The target is the FDX-ACB domain of the phenylalanine--tRNA ligase beta subunit from Anaplasma marginale.

Target sequence: HKYQPVKRDFAFVLDQGVQSQALVDVVGCIPGVAEVSVFDFYCGDNIPEGKVSIAVAVVMISKVGTMTESEIKDVSERIIALVAQKLGGELR

Starting minibinder sequence: QNLVPLTPRQDRFLRRFARRARAKAREKGVSAEVVRRGIRLAIALAQQGRFNEAVDLAINFYPWLRRQ

Folding the sequences together gives this model.
Amino acid sequence: HKYQPVKRDFAFVLDQGVQSQALVDVVGCIPGVAEVSVFDFYCGDNIPEGKVSIAVAVVMISKVGTMTESEIKDVSERIIALVAQKLGGELR
Amino acid sequence: QNLVPLTPRQDRFLRRFARRARAKAREKGVSAEVVRRGIRLAIALAQQGRFNEAVDLAINFYPWLRRQ
């Protein structure tokens, strides 16, 4: 890419039965998201029984230049909303 | 089939999973061989280019260990 990508990490608490591919697919369909990868999980004492926290690294790219803070916020909010809507995932 | 090299991030994920799984298994008295097989399966999936399946295995395996 000709422009510096923006990398942001998100962690979502999801039902244990939700596949990580489903999370990657949901986030990856959002305009402005170039790459989504899982890099960690957690199911310690602060995570309810039957749930897991999945951490994803998201690479954001703009076609027209370096992303502004407003654009990053908009994409981030879309990620959070769509994961909640489609997967019942809650930002940790 | 041809094996896919692990990225640094994938390698770190698998190493963290392995470390945590071994520690939990020791705490719970689960045999080292059971844990080794789970870890090896996750690594094999990742090396076949099936990293998300390796992640899903880890996400299912670790809570199973906690319940033992």

Every structure described here, and every gain, loss or lack of effect, is computed rather than measured.

## Mutant 1: position 38

With glutamine in place of the binder's Gly38, predicted affinity is higher. The position lies in helix 2, and neither residue makes a lasting contact with the target, so the interface does not explain the gain. Glutamine favors a helix more than glycine does and may steady the binder's own fold. Gln38 is carried forward.

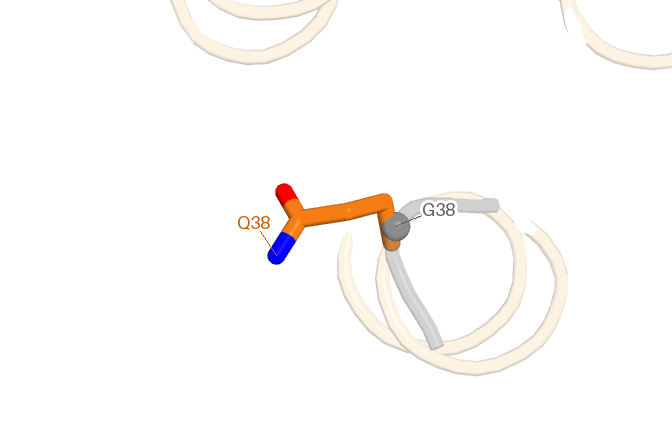
Glutamine (orange) in place of Gly38 (gray), with no target residue near enough to appear in the blue used for the target in close-ups. The close-ups each come from a single predicted structure, whose polar contacts are dashed; the text goes by what most predictions agree on, which may be fewer bonds.

## Mutant 2: positions 11 and 41

Glutamate in place of Asp11, together with arginine in place of Leu41, leaves predicted affinity about the same. These binder positions, in helices 1 and 2, have no steady hold on the target before or after. Elsewhere, the binder's Arg66 loses its hydrogen bond to the backbone of target Cys43, at no evident net cost. Neither change is kept from this mutant.

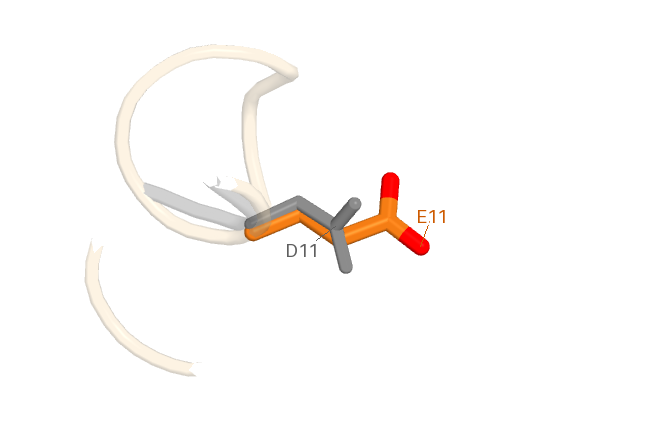
Glutamate in place of Asp11, with no target residue close enough to draw.

## Mutant 3: positions 58 and 66

Putting leucine in place of Ala58 and tyrosine in place of Arg66, both in helix 3, is expected to hurt. Ala58 rests against target Phe41, whereas the larger leucine only grazes it. Tyr66 still lies against target Cys43 and Gly44, but it gives up the hydrogen bond to the Cys43 backbone and trades the salt bridge with target Asp45 for a hydrogen bond.

Further along the helix, binder Asn52 and Val55 lose their contacts with target Ser20. The added bulk may alter how helix 3 sits, though the two changes cannot be separated. Both are dropped.

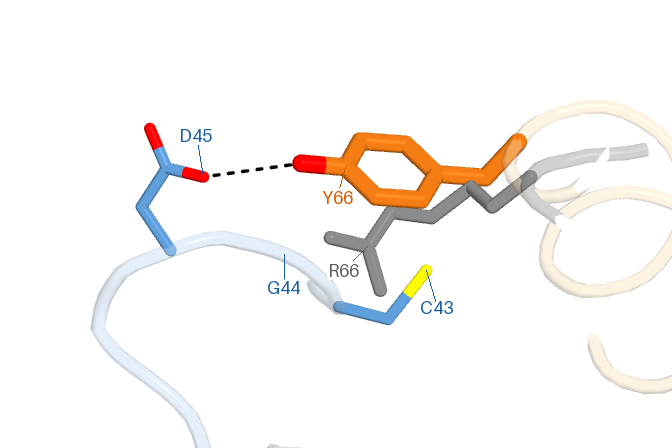
Tyrosine in place of Arg66, beside target Cys43, Gly44 and Asp45.

## Mutant 4: positions 11 and 63

Glutamate in place of Asp11 and leucine in place of Pro63 are together predicted to stabilize the complex greatly. Glu11 still has no steady partner on the target. Leu63, in helix 3, lies against target Gln16 and Cys43, just as the proline did. Some packing is even lost: binder Phe17 and Ala58 ease away from target Phe41, and binder Arg66 from target Gly44.

The contacts therefore do not account for the gain. Leucine is the likelier source, since Glu11 was part of a neutral pair earlier. It restores the backbone NH that proline lacks and offers a larger nonpolar surface, which may improve the fit of this end of the helix. Both changes enter the best design so far.

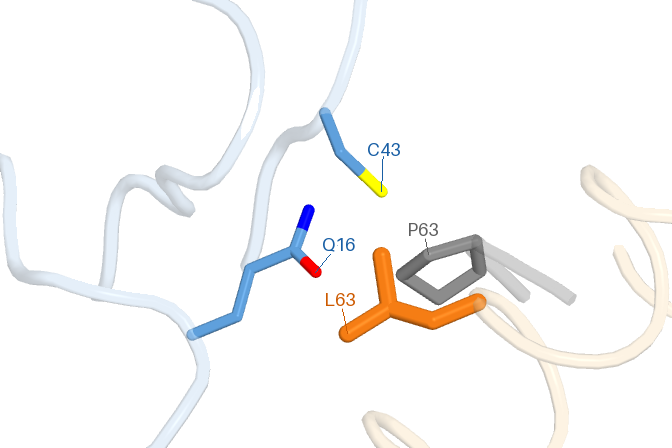
Leucine in place of Pro63, with target Gln16 and Cys43.

## Mutant 5: position 41

On its own, arginine in place of the binder's Leu41 makes no appreciable difference to predicted affinity. Neither side chain engages the target from this site in helix 2, which probably explains why a charge can replace a hydrophobic group so quietly. Leu41 stays.

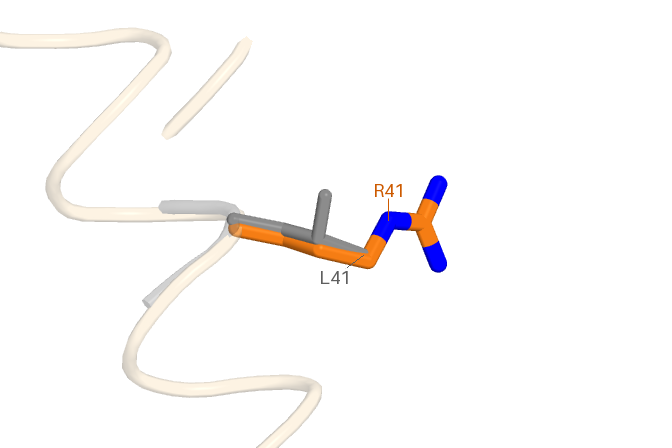
Arginine in place of Leu41, with no target residue within drawing range.

## Mutant 6: positions 52 and 56

Predicted affinity is far lower with alanine in place of Asn52 and histidine in place of Asp56. The original helix 3 residues form a polar network with the target. Asn52 hydrogen-bonds to target Gln21 and, through its own backbone, to target Ser20, while Asp56 bonds to both the backbone and the side chain of Ser20.

Alanine retains only the packing against Gln21, and histidine leaves Ser20, touching and hydrogen-bonding to target Gln19. A short carboxylate is well suited to accepting bonds from a serine's NH and hydroxyl, so the loss of this network is a plausible cause. Binder Phe17 returns to target Phe41, but that does not rescue the mutant, which is discarded.

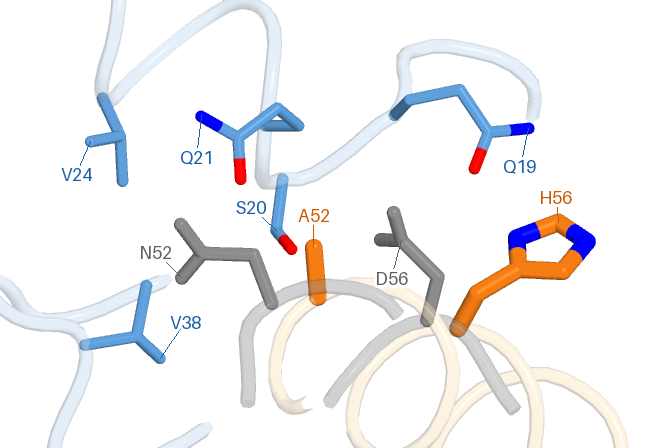
Alanine in place of Asn52 and histidine in place of Asp56, among target Gln19, Ser20, Gln21, Val24 and Val38.

## Mutant 7: position 58

Glutamine in place of Ala58 is predicted to destabilize the complex. In the best design so far, the alanine only brushes target Phe41, and glutamine finds no steady contact at all. Binder Asn52 and Val55 again lose their hold on target Ser20, and Leu63 comes off target Cys43.

New polar links appear, from binder Arg9 to target Asp9, binder Asp56 to the backbone of target Gln21, and binder Asn60 to target Gln19, but they do not compensate. Since one change does all this, position 58 probably needs to be small for helix 3 to seat well. Ala58 remains.

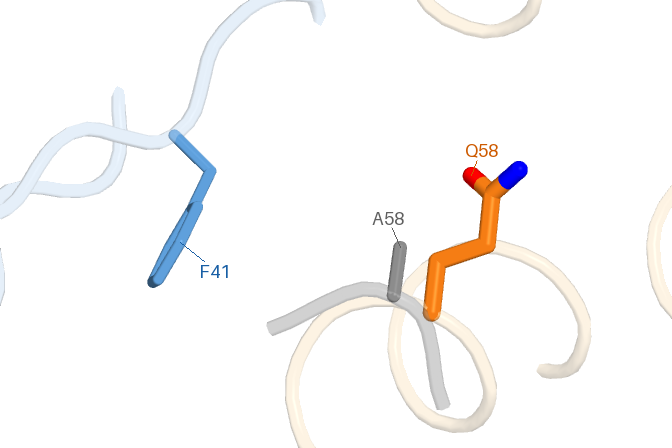
Glutamine in place of Ala58, near target Phe41.

## Mutant 8: positions 63 and 66

The combination of phenylalanine in place of Leu63 and glutamate in place of Arg66 is expected to hurt. Phe63 keeps the contacts with target Gln16 and Cys43 and also reaches target Val52, while binder Arg9 gains a salt bridge to target Asp9. Glu66, however, loses arginine's hydrogen bond to the Cys43 backbone and hardly meets that residue.

An acid may be unwelcome beside the target loop carrying Asp45, or the aromatic ring may fit less well than leucine despite its reach. Neither change is retained.

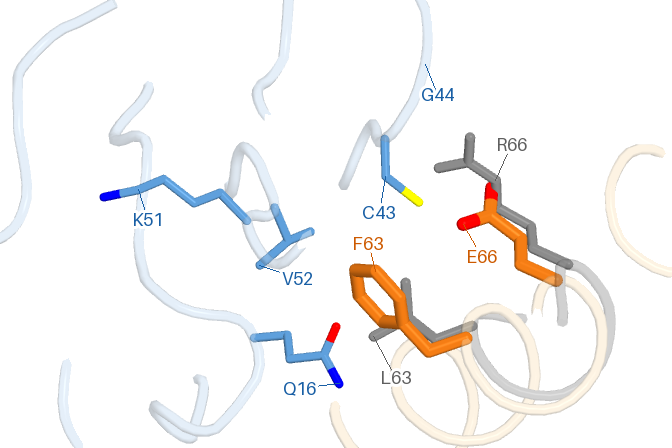
Phenylalanine in place of Leu63 and glutamate in place of Arg66, with target Gln16, Cys43, Gly44, Lys51 and Val52.

## Mutant 9: positions 13 and 16

With isoleucine in place of Phe13 and asparagine in place of Arg16, predicted affinity is much lower. From helix 1, Phe13 ordinarily covers target Phe39, Asp40 and Phe41, and Arg16 lies against Asp40 in a salt bridge. The mutant cannot be placed reliably on the target, so its contacts are unknown. Removing the aromatic face and the complementary charge together probably deprives helix 1 of its anchor. The original pair stays.

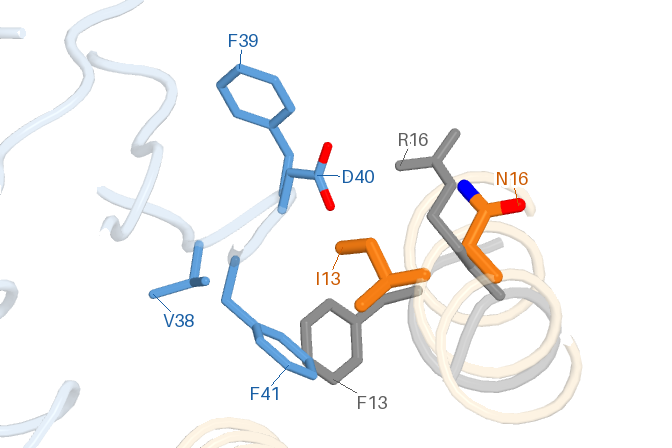
Isoleucine in place of Phe13 and asparagine in place of Arg16, with target Val38, Phe39, Asp40 and Phe41.

## Mutant 10: positions 9 and 13

Serine in place of Arg9, paired with tyrosine in place of Phe13, is predicted to destabilize the complex severely. Binder Arg9 leans on target Phe39, although this brings it near the like charge of target Lys7. Serine scarcely reaches that ring. Tyr13 meets the same target residues as phenylalanine did, from Phe39 to Phe41.

The cost could come from losing arginine's long packing surface, from putting a hydroxyl in a snug site, or from both. The mutant is set aside.

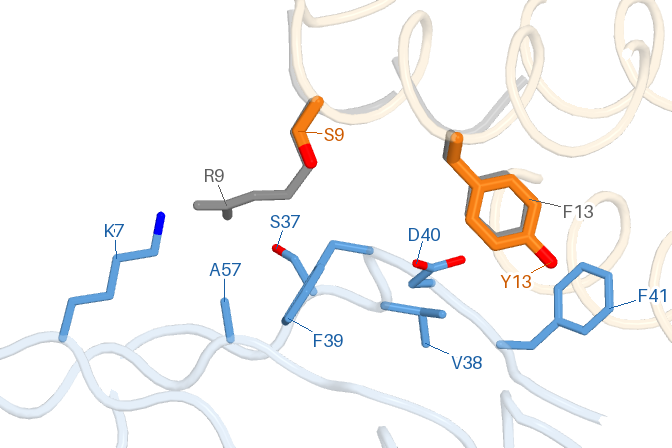
Tyrosine in place of Phe13 and serine in place of Arg9, with target residues including Lys7, Ser37, Phe39, Asp40 and Phe41.

## Mutant 11: positions 52 and 58

Histidine in place of Asn52 and tyrosine in place of Ala58 give a lower predicted affinity. His52 touches target Gln21, Val24 and Val38 and bonds to the Val38 backbone, but the hydrogen bonds to target Ser20 and Gln21 disappear. Tyr58 lacks even alanine's faint contact with target Phe41.

Elsewhere, binder Arg9, Phe17 and Asp56 gain contacts, while Val55 leaves target Ser20 and Leu63 leaves target Cys43. Those losses echo glutamine at position 58 and again suggest a problem with bulk there, though histidine may contribute. Neither change goes forward.

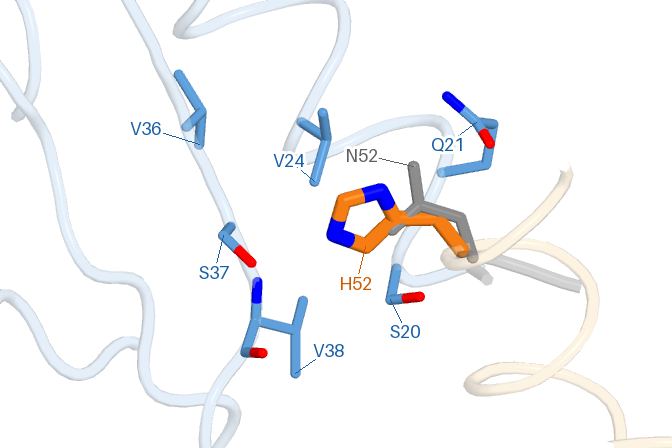
Histidine in place of Asn52, with target Ser20, Gln21, Val24 and Val36 through Val38.

## Mutant 12: positions 53 and 62

Introducing proline in place of Glu53 and methionine in place of Tyr62 is expected to help. Position 53 makes no persistent target contact in either form. Tyr62 lies against target Phe41 and Cys43, whereas methionine keeps only Phe41. Around it, binder Ala58 settles back onto Phe41, and Arg66 gains packing with target Gly44 and a salt bridge with target Asp45.

Flexible methionine may let its neighbors approach more closely, and proline may suit a site that appears to be near the start of helix 3. Neither is tested alone, and both join the best design so far.

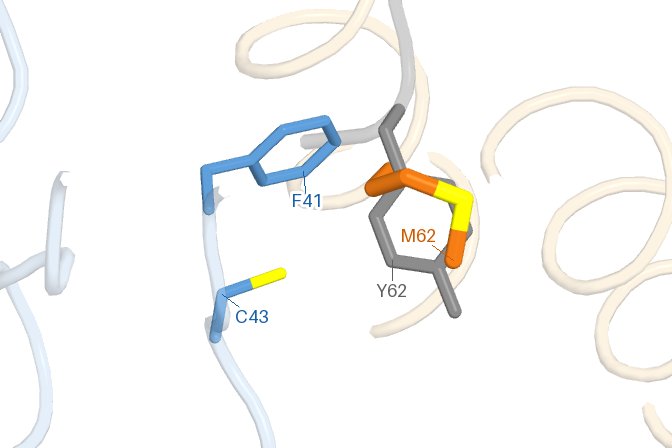
Methionine in place of Tyr62, beside target Phe41 and Cys43.

## Mutant 13: position 23

Predicted affinity is essentially unchanged by arginine in place of Ala23. This helix 1 position has no steady contact with the target with either residue, so the added charge apparently finds nothing to pair with there. Alanine is retained.

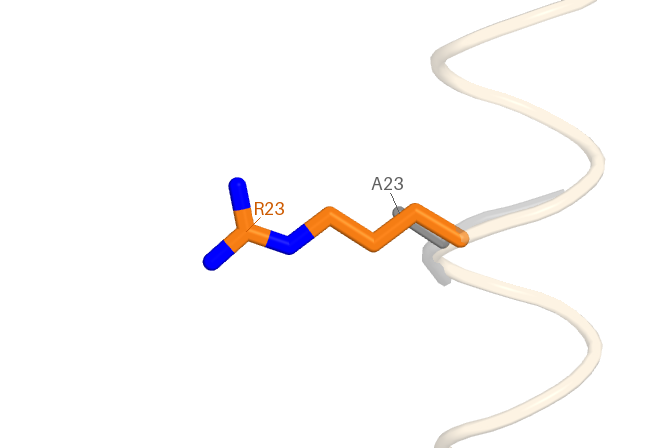
Arginine in place of Ala23, with no target residue near enough to show.

## Mutant 14: positions 56 and 58

Arginine in place of Asp56 and phenylalanine in place of Ala58 are expected to hurt badly. No trustworthy arrangement of the complex emerges, so only the old contacts offer clues. A long cation replaces the short acid that bonds to target Ser20, and a large ring replaces the methyl group tucked against target Phe41. Either could unseat helix 3, in keeping with earlier mutants at these positions. Both changes are rejected.

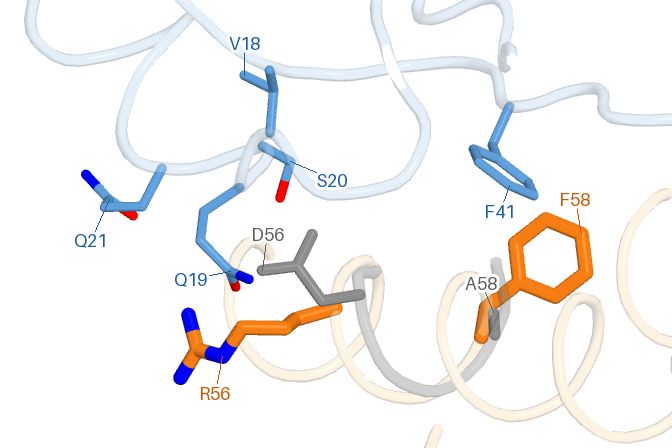
Arginine in place of Asp56 and phenylalanine in place of Ala58, with target Val18, Gln19, Ser20, Gln21 and Phe41.

## Mutant 15: positions 55 and 62

Isoleucine in place of Val55, along with phenylalanine in place of Met62, is predicted to destabilize the complex strongly. Valine touches target Ser20 and Val38, but isoleucine holds only Val38. Phe62 meets target Phe41 and adds Cys43, much as tyrosine did. Meanwhile, binder Arg66 loses target Gly44 and the Asp45 salt bridge, and binder Arg16 loses its packing against target Asp40.

A ring at position 62 may reverse the adjustment seen with methionine, and isoleucine's extra carbon may crowd a tight site. Their shares of the loss are unknown, and neither is kept.

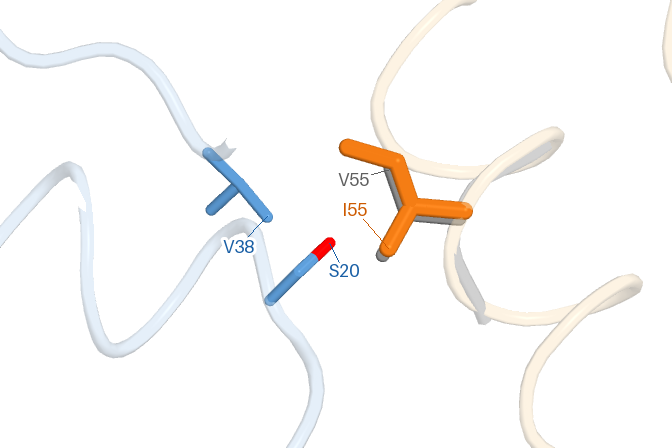
Isoleucine in place of Val55, with target Ser20 and Val38.

## Mutant 16: position 66

Asparagine in place of Arg66 is predicted to be roughly neutral. It preserves the hydrogen bond to the backbone of target Cys43 while giving up the packing on Cys43 and Gly44 and the salt bridge to target Asp45. Those lost contacts seem to add little on balance, perhaps because water competes well for charges beside a loop. Arg66 stays.

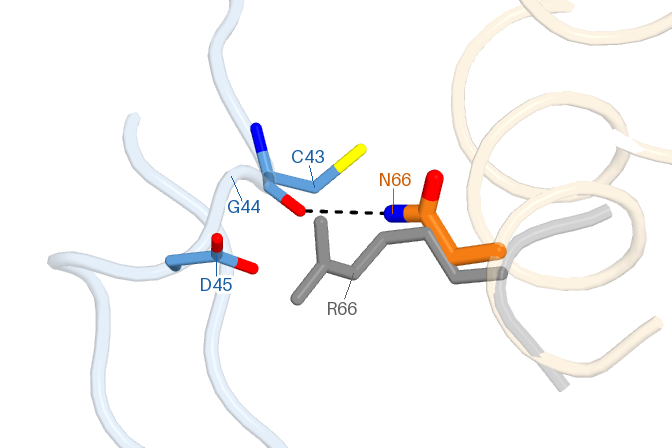
Asparagine in place of Arg66, next to target Cys43, Gly44 and Asp45.

## The overall best design

Mutant 12 is the best design overall, with a predicted affinity far higher than that of the start and a confidently modelled interface. It carries glutamate in place of Asp11, glutamine in place of Gly38, proline in place of Glu53, methionine in place of Tyr62 and leucine in place of Pro63.

Final sequence: QNLVPLTPRQERFLRRFARRARAKAREKGVSAEVVRRQIRLAIALAQQGRFNPAVDLAINFMLWLRRQ

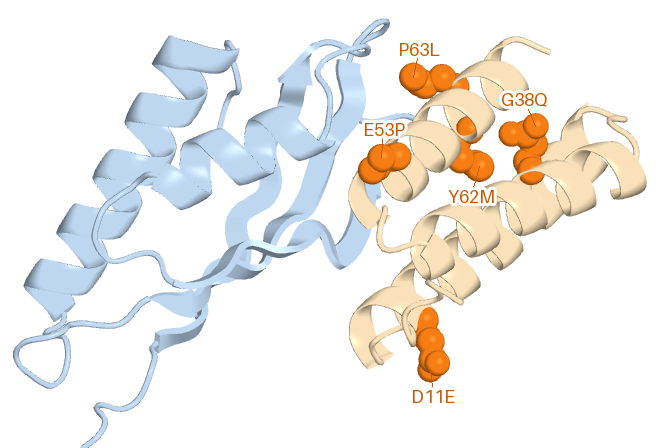
The whole final complex, with the target in pale blue, the binder in pale orange and the side chains that differ from the start as orange spheres.

## What this target wants from a binder

The predictions favor a binder whose helices 1 and 3 converge on the target strand running from Ser37 to Phe41. In helix 1, that means phenylalanine at position 13 over target Phe39 and Phe41, a long arginine at 9 along target Ser37 and Phe39, and positive charges at 16 and 20 facing target Asp40. Position 20 is never varied, so its role rests on the modelled contacts alone.

In helix 3, the favored pattern starts with short hydrogen-bonding residues, Asn52 and Asp56, at target Ser20 and Gln21. Nonpolar residues continue it: Val55 against target Val38, a small Ala58 and a flexible Met62 against target Phe41, the unvaried Ile59 across target Phe41, Val52 and Ile54, and Leu63 against target Gln16 and Cys43. At position 66, arginine and asparagine serve about equally well. Away from the interface, glutamine is preferred to glycine at 38, while arginine at 23 or 41 adds nothing evident.

The predictions argue against enlarging Ala58. On the evidence of paired changes, they also disfavor disturbing the hydrogen bonds to target Ser20, replacing the contact residues of helix 1, adding bulk at 55 and 62 together, or combining a ring at 63 with an acid at 66. Several mutants gain contacts yet have lower predicted affinity, so keeping both helices well seated appears to matter more than reaching extra target residues.